# A nanobody against a bacterial HEPN domain

The binder covers a surface of helices and loops, mixing hydrophobic patches with charged side chains, on a bacterial MAE-28990/MAE-18760-like HEPN domain-containing protein. All structures and binding effects described here come from computation, not experiment.

Target: MEELKRLEELTEMDEKHRLVGAICGAVPSLERMHDVLSKERLNGQVPEVIRNQFNVARNMALYTYYFYALAPEVNLKTYTLIEHALKLKTKPEKHMMLARLLRAALRNGWISDAGFRHIDNPSQDNEWCKAMLKSIPELRNSQAHGSSMLIGDCIDHISICADFINQLFPDDKSGQ

Starting nanobody: EVQLVESGGGLVQAGGSLRLSCVASGILLVFQILAWYRQPPGNERDWVATIRSRDTYYADSVKGRFTVSRDNAKNTLYLQMNSLEPEDTATYYCWDFFGDIWGQGTLVTVSS

Modelled complex:
């Protein structure tokens, strides 16, 4: 159960990182987290509203150093960003559910396994994209039910979010 | 509903190899910190290996013999166990750190 942090705790590393460190051999450093997050960037062709909100997500991820339980909110924000980016790309005239938007992105060839850095051997069948598209709507919808389910690594969420959105809005090769 | 299901346990002779699998449903393993634990008969659960993103970590007793990996597309965690010794006899569990969810375990018996 989360309690309001004591005043003297506000600028200290969250103790929950020590639990991770016990099974991963080290606790995080703020400098390393900043370095990693500084390399997660969106293409210039991505609409400004999405780029601004992505930067909010990166900043929130930095603050998980101090408040570990913020990580599910970062994760949720990346799903919301993907949905918003999809709506800007598809420009639907009527409401479309996230699951339908995701399937359209795959069907239209806007995303593929080859576009994700965490996939070492991308398949022609886009197996990972299919698994992700099935899971993301359920994961977003479960936020209120399973608090620990959405704590997953928020830096990985940001990295995958960037890969997704950059595929929707690839850089212009015309030299602009 | 999140579930973790281990498989691949069995009886193996010392020096042999075995590959354990842990199939997840209800979560995407790419986002999780996943670990293998083992419980020798009559003993407490001991940490074996952890995978986080692309990084892997091992207990000293298994370094160089065991390899943890995952297939993100199949949502499956693996433990490749080589050069098995009778002391490796245990029920092996996969564990999701963030969800605090355990599988039901798979028994590995290493005969001398």
């Amino acid at each position: 159960m989360e309690e309001l942090k004591r005043l003297e705790e506000l600028t200290e590393m969250d103790e929950k990182h020590r639990l991770v460190g016990a099974i991963c051999g080290a606790v995080p450093s703020l400098e390393r987290m900043h370095d990693v997050l500084s390399k997660e960037r969106l293409n210039g062709q991505v609409p400004e509203v999405i780029r601004n909100q992505f930067n909010v997500a990166r900043n929130m991820a930095l603050y998980t150093y101090y408040f570990y339980a913020l990580a599910p909110e970062v994760n949720l924000k990346t799903y919301t960003l993907i949905e918003h980016a999809l709506k800007l790309k598809t420009k639907p005239e009527k409401h479309m559910m996230l699951a339908r938007l995701l399937r359209a992105a795959l069907r239209n060839g806007w995303i593929s396994d080859a576009g994700f850095r965490h996939i070492d051997n991308p398949s022609q069948d886009n197996e990972w994209c299919k698994a992700m598209l099935k899971s993301i709507p359920e994961l977003r919808n479960s936020q209120a039910h399973g608090s620990s389910m959405l704590i997953g690594d928020c830096i990985d969420h940001i990295s995958i979010c960037a890969d997704f959105i950059n595929q929707l809005f690839p850089d212009d090769k015309s030299g602009q | 509903e999140v579930q973790l299901v281990e498989s691949g346990g069995g009886l193996v002779q010392a020096g042999g190899s075995l590959r354990l699998s842990c199939v997840a449903s209800g979560i995407l393993l790419v986002f999780q910190i996943l670990a293998w634990y083992r419980q020798p008969p009559g003993n407490e659960r001991d940490w074996v290996a952890t995978i986080r993103s692309r990084d892997t970590y091992y207990a000293d007793s298994v370094k160089g013999r065991f390899t943890v990996s995952r297939d993100n597309a199949k949502n499956t965690l693996y433990l490749q166990m080589n050069s098995l010794e009778p002391e490796d006899t245990a029920t092996y569990y996969c564990w999701d750190f963030f969800g605090d969810i355990w599988g039901q375990g798979t028994l590995v018996t290493v005969s001398s």

Numbering runs sequentially along each chain, without an antibody scheme. Mutations are always in the binder. Each design is built on and compared with the reference, the best design so far.

## CDR1 and its neighbouring loops

Q: What does Gly26→Trp + Gln32→Tyr + Phe98→Asn do?

A: The design is predicted to bind better and becomes the reference. In CDR1, Trp26 reaches target Ser135, Glu138 and Leu139, where glycine offered little, and Tyr32 lies against target Ile151 and Gly152. In CDR3, Asn98 trades some of phenylalanine's packing for a hydrogen bond to target Tyr68. Any of these could contribute.

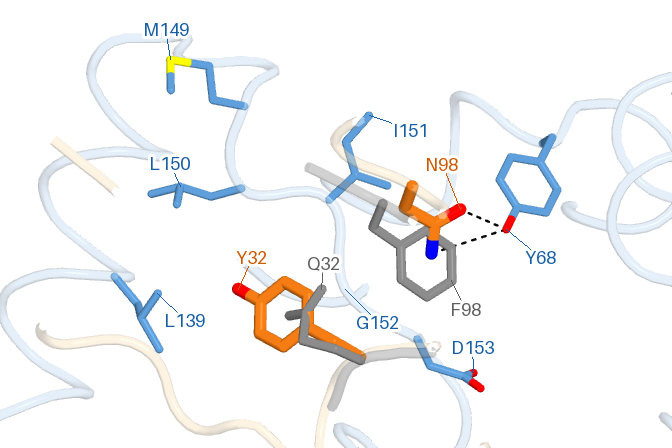
Phe98→Asn and Gln32→Tyr near target Tyr68, Ile151 and Gly152, with old side chains gray, new ones orange and target residues blue. The close-ups each come from a single predicted structure, whose polar contacts are dashed; the text follows the consensus of the predictions, so the two can differ.

Q: How does Ile27→Glu + Phe31→Tyr + Tyr57→Trp fare?

A: Predicted affinity rises, and these mutations join the reference. Glu27 exchanges packing on target Leu150 for a salt bridge with Lys134 and a hydrogen bond to Ser135. Tyr31 keeps the backbone hydrogen bond to target Asp153 and touches Ile136 instead of Leu139. In CDR2, Trp57 adds a hydrogen bond to the target's Cys24 backbone. These gains seem to outweigh Trp26 losing the contacts it had gained.

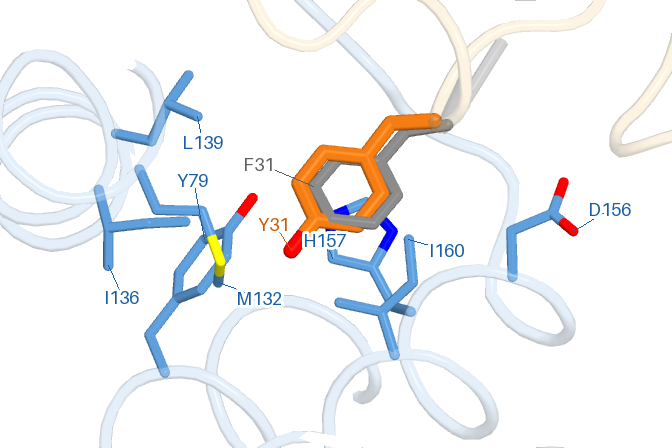
Phe31→Tyr among target Ile136, Leu139, Asp156, His157 and Ile160.

## The CDR2 and CDR3 contacts

Q: What follows from Trp57→Tyr + Trp95→Phe + Phe97→Val?

A: The set is predicted to be tolerated, ranking about level, and the reference stays. Tyr57 drops the bond to target Cys24, while position 95 hardly touched the target anyway. Of Phe97's target partners, Lys16, Leu19, Val20 and Ile23, valine keeps only Ile23. Neither that bond nor the large ring appears essential.

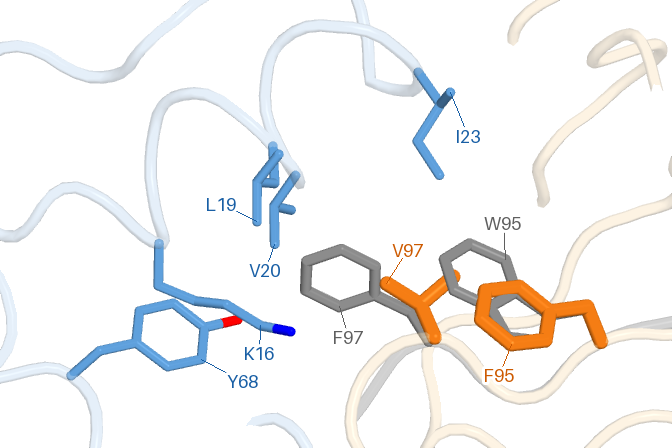
Phe97→Val and Trp95→Phe near target Leu19, Val20 and Ile23.

Q: What about Glu27→Tyr + Arg54→Ser + Trp57→Asp?

A: This design ranks far lower. Tyr27 cannot pair with target Lys134, and Ser54 gives up arginine's hold on target Arg117, His118 and Asp120. Asp57 retains only packing on target Cys24. Losing the salt bridges is a plausible cause.

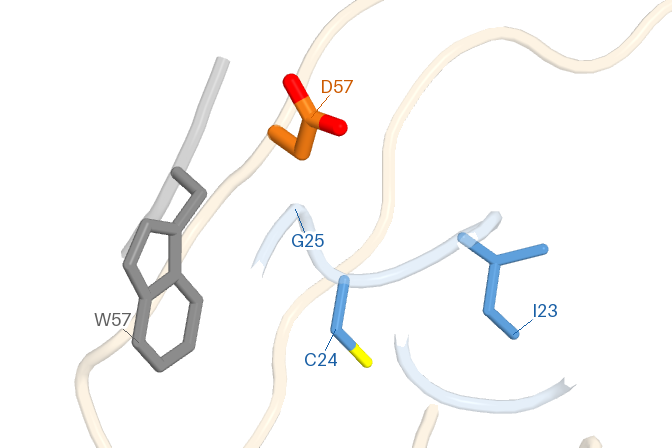
Trp57→Asp beside target Ile23, Cys24 and Gly25.

## The middle of CDR1 and the CDR3 loop

Q: What happens with Leu28→Thr + Tyr31→Phe + Ile33→Pro?

A: The mutations are predicted to destabilize the complex greatly, and the binder shifts. Leu28 nestles among target Trp128, Ala131, Met132, Ser135 and Ile136, a largely hydrophobic patch that the smaller, polar threonine only grazes. Phe31 loses the backbone bond to target Asp153, and Pro33 may constrain the loop.

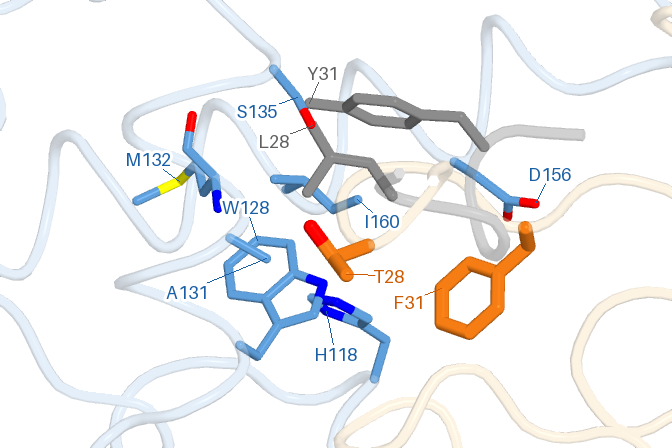
Tyr31→Phe and Leu28→Thr near target His118, Trp128, Ser135 and Asp156.

Q: How does Leu28→Val + Thr50→Gln + Phe97→Ser compare?

A: It ranks much lower, with no reliable binding pose to inspect. The mutations alter side chains that met the target's Trp128 patch and Ile23, including Thr50, which bonded to the Ile23 backbone. Their separate effects are unknown.

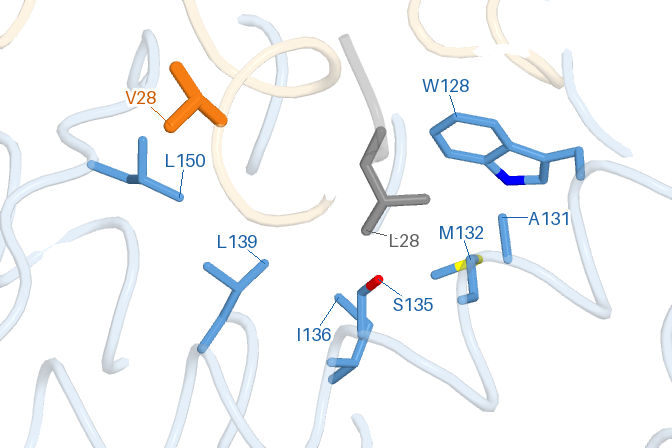
Leu28→Val, overlaid on the reference pose, near target Trp128, Met132 and Ile136.

Q: What is the effect of Glu27→Ser + Phe97→Tyr + Asn98→Phe?

A: Predicted affinity falls. Ser27 still bonds to target Ser135 but lacks the charge to pair with Lys134. Phe98 packs without asparagine's hydrogen bonds to target Tyr68 and the Ile151 backbone. Tyr97's new bond to the target's Lys16 backbone apparently does not compensate.

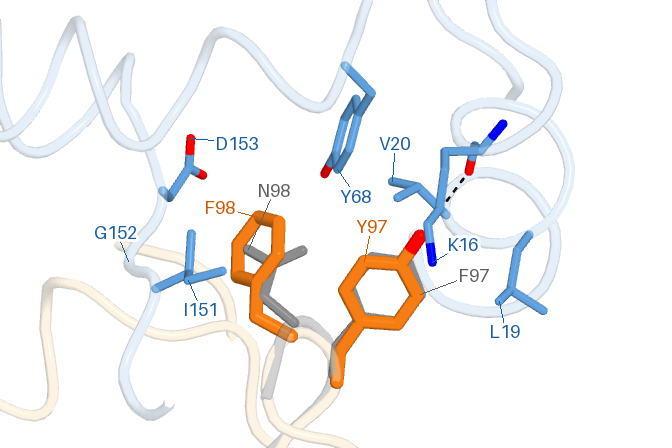
Phe97→Tyr and Asn98→Phe near target Lys16, Tyr68 and Ile151.

Q: Where does Leu28→Arg + Tyr31→Asn + Phe97→Val land?

A: It is predicted to bind far worse. The binder moves, and neither Arg28 nor Asn31 keeps a stable contact. Since Val97 appeared earlier in a tolerated set, suspicion falls on placing polar groups where CDR1 had hydrophobic packing.

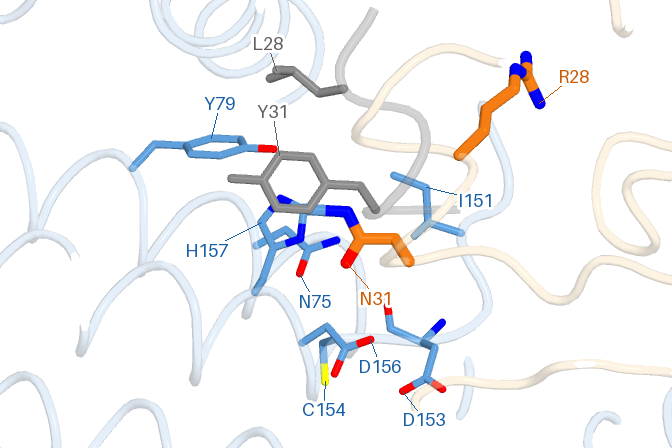
Tyr31→Asn and Leu28→Arg with target Tyr79, Asp153, Asp156 and His157.

Q: What comes of Tyr31→Phe + Tyr32→Gln + Asn98→Phe?

A: Restoring these starting residues is predicted to be very damaging. In a shifted pose, Phe31 loses its backbone bond to target Asp153, Gln32 only brushes target Ile151 and Gly152, and Phe98 lacks asparagine's hydrogen bonds. The replaced residues may jointly secure this target loop.

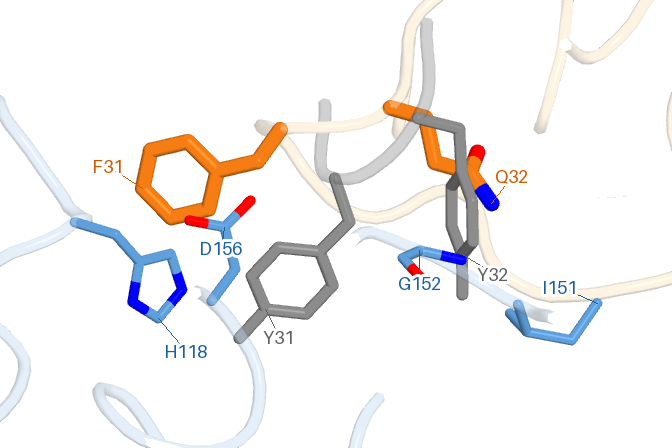
Tyr31→Phe and Tyr32→Gln, with the old binder overlaid on the new pose, near target His118, Ile151, Gly152 and Asp156.

Q: And Trp26→Gly + Leu28→Phe + Tyr31→Phe?

A: Predicted affinity falls steeply. Gly26 abandons target Leu150, Phe28 touches target Leu139 instead of leucine's patch, and Phe31 retains only target His157 and Ile160. Hydrophobicity alone seems insufficient to seat CDR1.

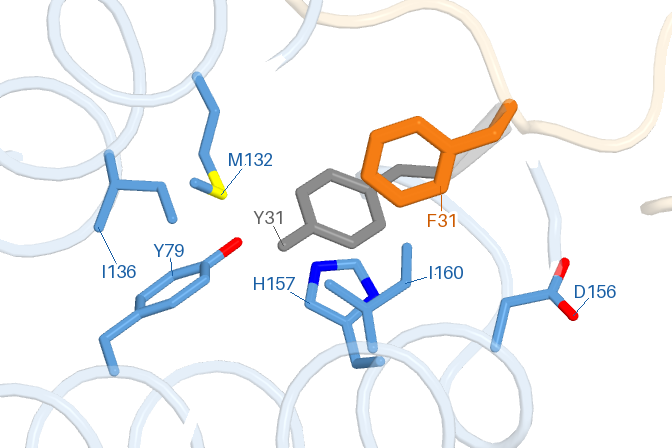
Tyr31→Phe among target Ile136, Asp156, His157 and Ile160.

## The charged rim and helical faces

Q: What does Glu27→Gln + Arg54→Val + Phe97→Tyr bring?

A: The design is predicted to bind much worse. Gln27 still bonds to target Ser135 and Val54 still touches target His118, but both salt bridges disappear. Tyr97 preserves most of the ring's packing, which points toward the missing charges.

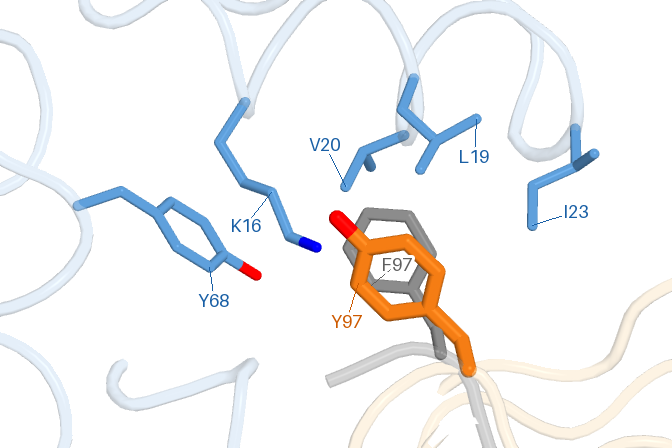
Phe97→Tyr beside target Lys16, Leu19, Val20 and Ile23.

Q: How does Trp26→Ile + Leu28→Trp + Ile33→Trp turn out?

A: It ranks far below the reference. Ile26 lets go of target Leu150, and Trp28 merely skims target Ser135, perhaps too bulky for leucine's place. Trp33 reaches target Val20 and Cys24, but the binder's Val30 and Tyr31 lose packing.

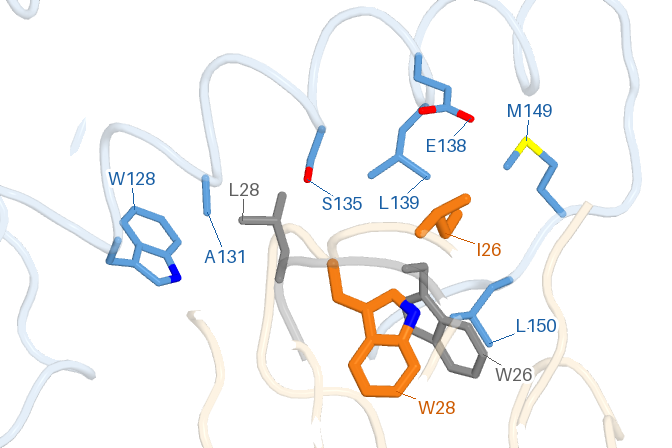
Leu28→Trp and Trp26→Ile near target Trp128, Ser135 and Leu150.

Q: What results from Leu28→Phe + Ser53→Lys + Arg54→His?

A: A large destabilization is predicted. Phe28 keeps part of leucine's patch but misses target Ala131 and Ile136, and the binder's Glu27 loses packing on target Lys134. Lys53 turns a hydrogen bond with target Asp156 into a salt bridge, while His54 reduces the Asp120 salt bridge to a hydrogen bond. The contacts single out no cause.

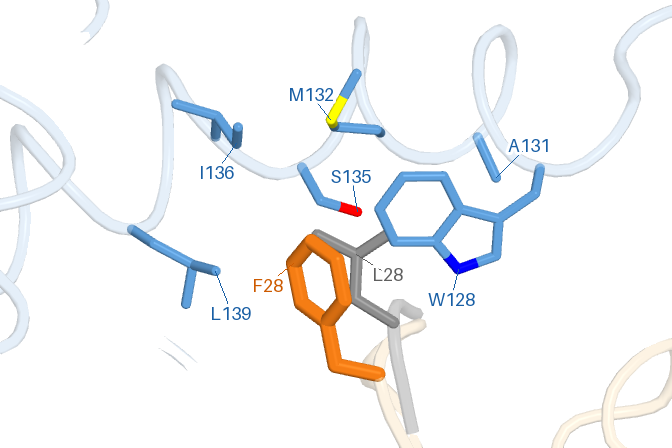
Leu28→Phe among target Trp128, Met132, Ser135 and Leu139.

Q: How is Leu28→Glu + Tyr31→Asn + Tyr32→Asp ranked?

A: Much lower, and the binder's placement is uncertain. Polar or acidic groups replace CDR1's leucine and tyrosine rings, probably removing hydrophobic packing. Asp32 might also be repelled by target Asp153.

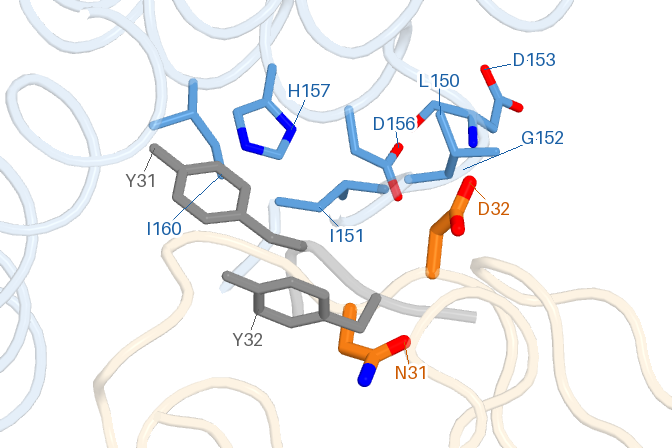
Tyr31→Asn and Tyr32→Asp near target Ile151, Asp153, Asp156 and His157.

Q: What changes with Arg54→Lys + Phe97→Gln + Ile101→Val?

A: Predicted affinity drops sharply. Lys54 reproduces arginine's contacts, and Ile101 scarcely met the target. That makes Gln97 the likeliest cause: the polar side chain makes only glancing contact with the helix that phenylalanine covered, and neighbouring Asn98 loses packing on target Tyr68.

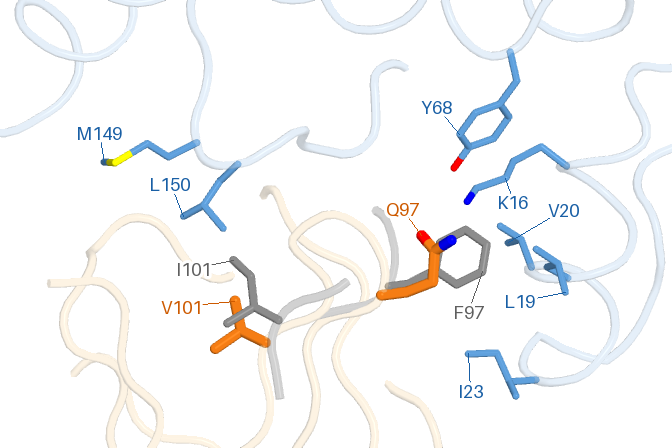
Phe97→Gln and Ile101→Val near target Lys16, Val20, Tyr68 and Leu150.

Q: What about Leu28→Tyr + Val30→Ser + Asn98→Val?

A: The combination is predicted to be highly damaging, and no dependable pose emerges. Tyr28 may crowd leucine's site, Ser30 offers less hydrophobic surface to target His118 and Trp128, and valine's side chain cannot make Asn98's hydrogen bonds.

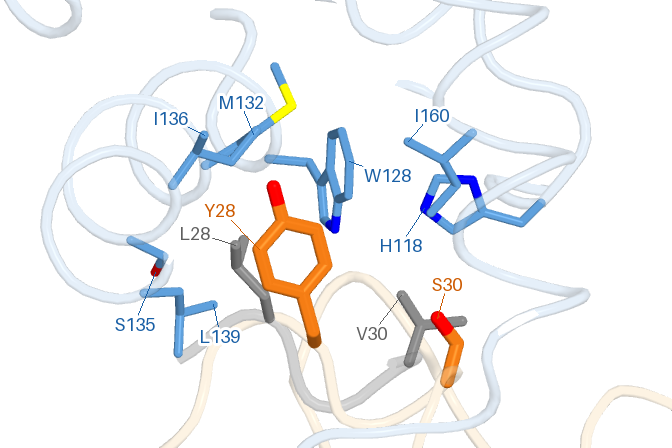
Leu28→Tyr and Val30→Ser near target His118, Trp128, Met132 and Ile136.

## The whole interface

The best design carries Gly26→Trp + Ile27→Glu + Phe31→Tyr + Gln32→Tyr + Tyr57→Trp + Phe98→Asn. It ranks far higher than the start, and its interface is modelled with confidence.

Final nanobody: EVQLVESGGGLVQAGGSLRLSCVASWELLVYYILAWYRQPPGNERDWVATIRSRDTWYADSVKGRFTVSRDNAKNTLYLQMNSLEPEDTATYYCWDFNGDIWGQGTLVTVSS

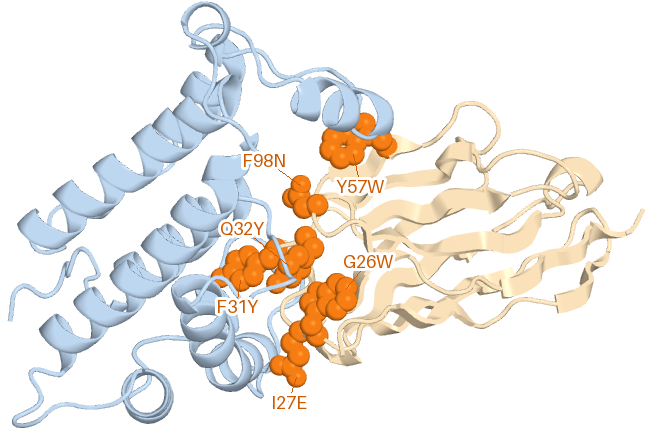
The final complex, with the target pale blue, the binder pale orange and side chains differing from the start as orange spheres.

No mutation is tested alone, so each position's role is inferred. The predictions favor a closely fitted hydrophobic CDR1: Leu28 on the target's Trp128–Ile136 helix, Tyr31 against target Ile136, His157 and Ile160, and Tyr32 along target Leu150–Gly152. Every design replacing Leu28, whether with a smaller, larger or charged residue, ranks far lower, as does every one replacing Tyr31.

Around this core, they favor complementary charges: an acid at binder position 27 for target Lys134, and a long basic side chain at 54 for target Asp120. In CDR3, they prefer Asn98 for hydrogen bonding to target Tyr68 and Ile151, and a hydrophobic residue at 97 facing target Val20 and Ile23. Binder positions 57 and 95 seem to accept other aromatic rings.

The changes to avoid, by these predictions, are reshaping Leu28, stripping CDR1's tyrosines, neutralizing positions 27 and 54, and putting a polar, nonaromatic side chain at 97.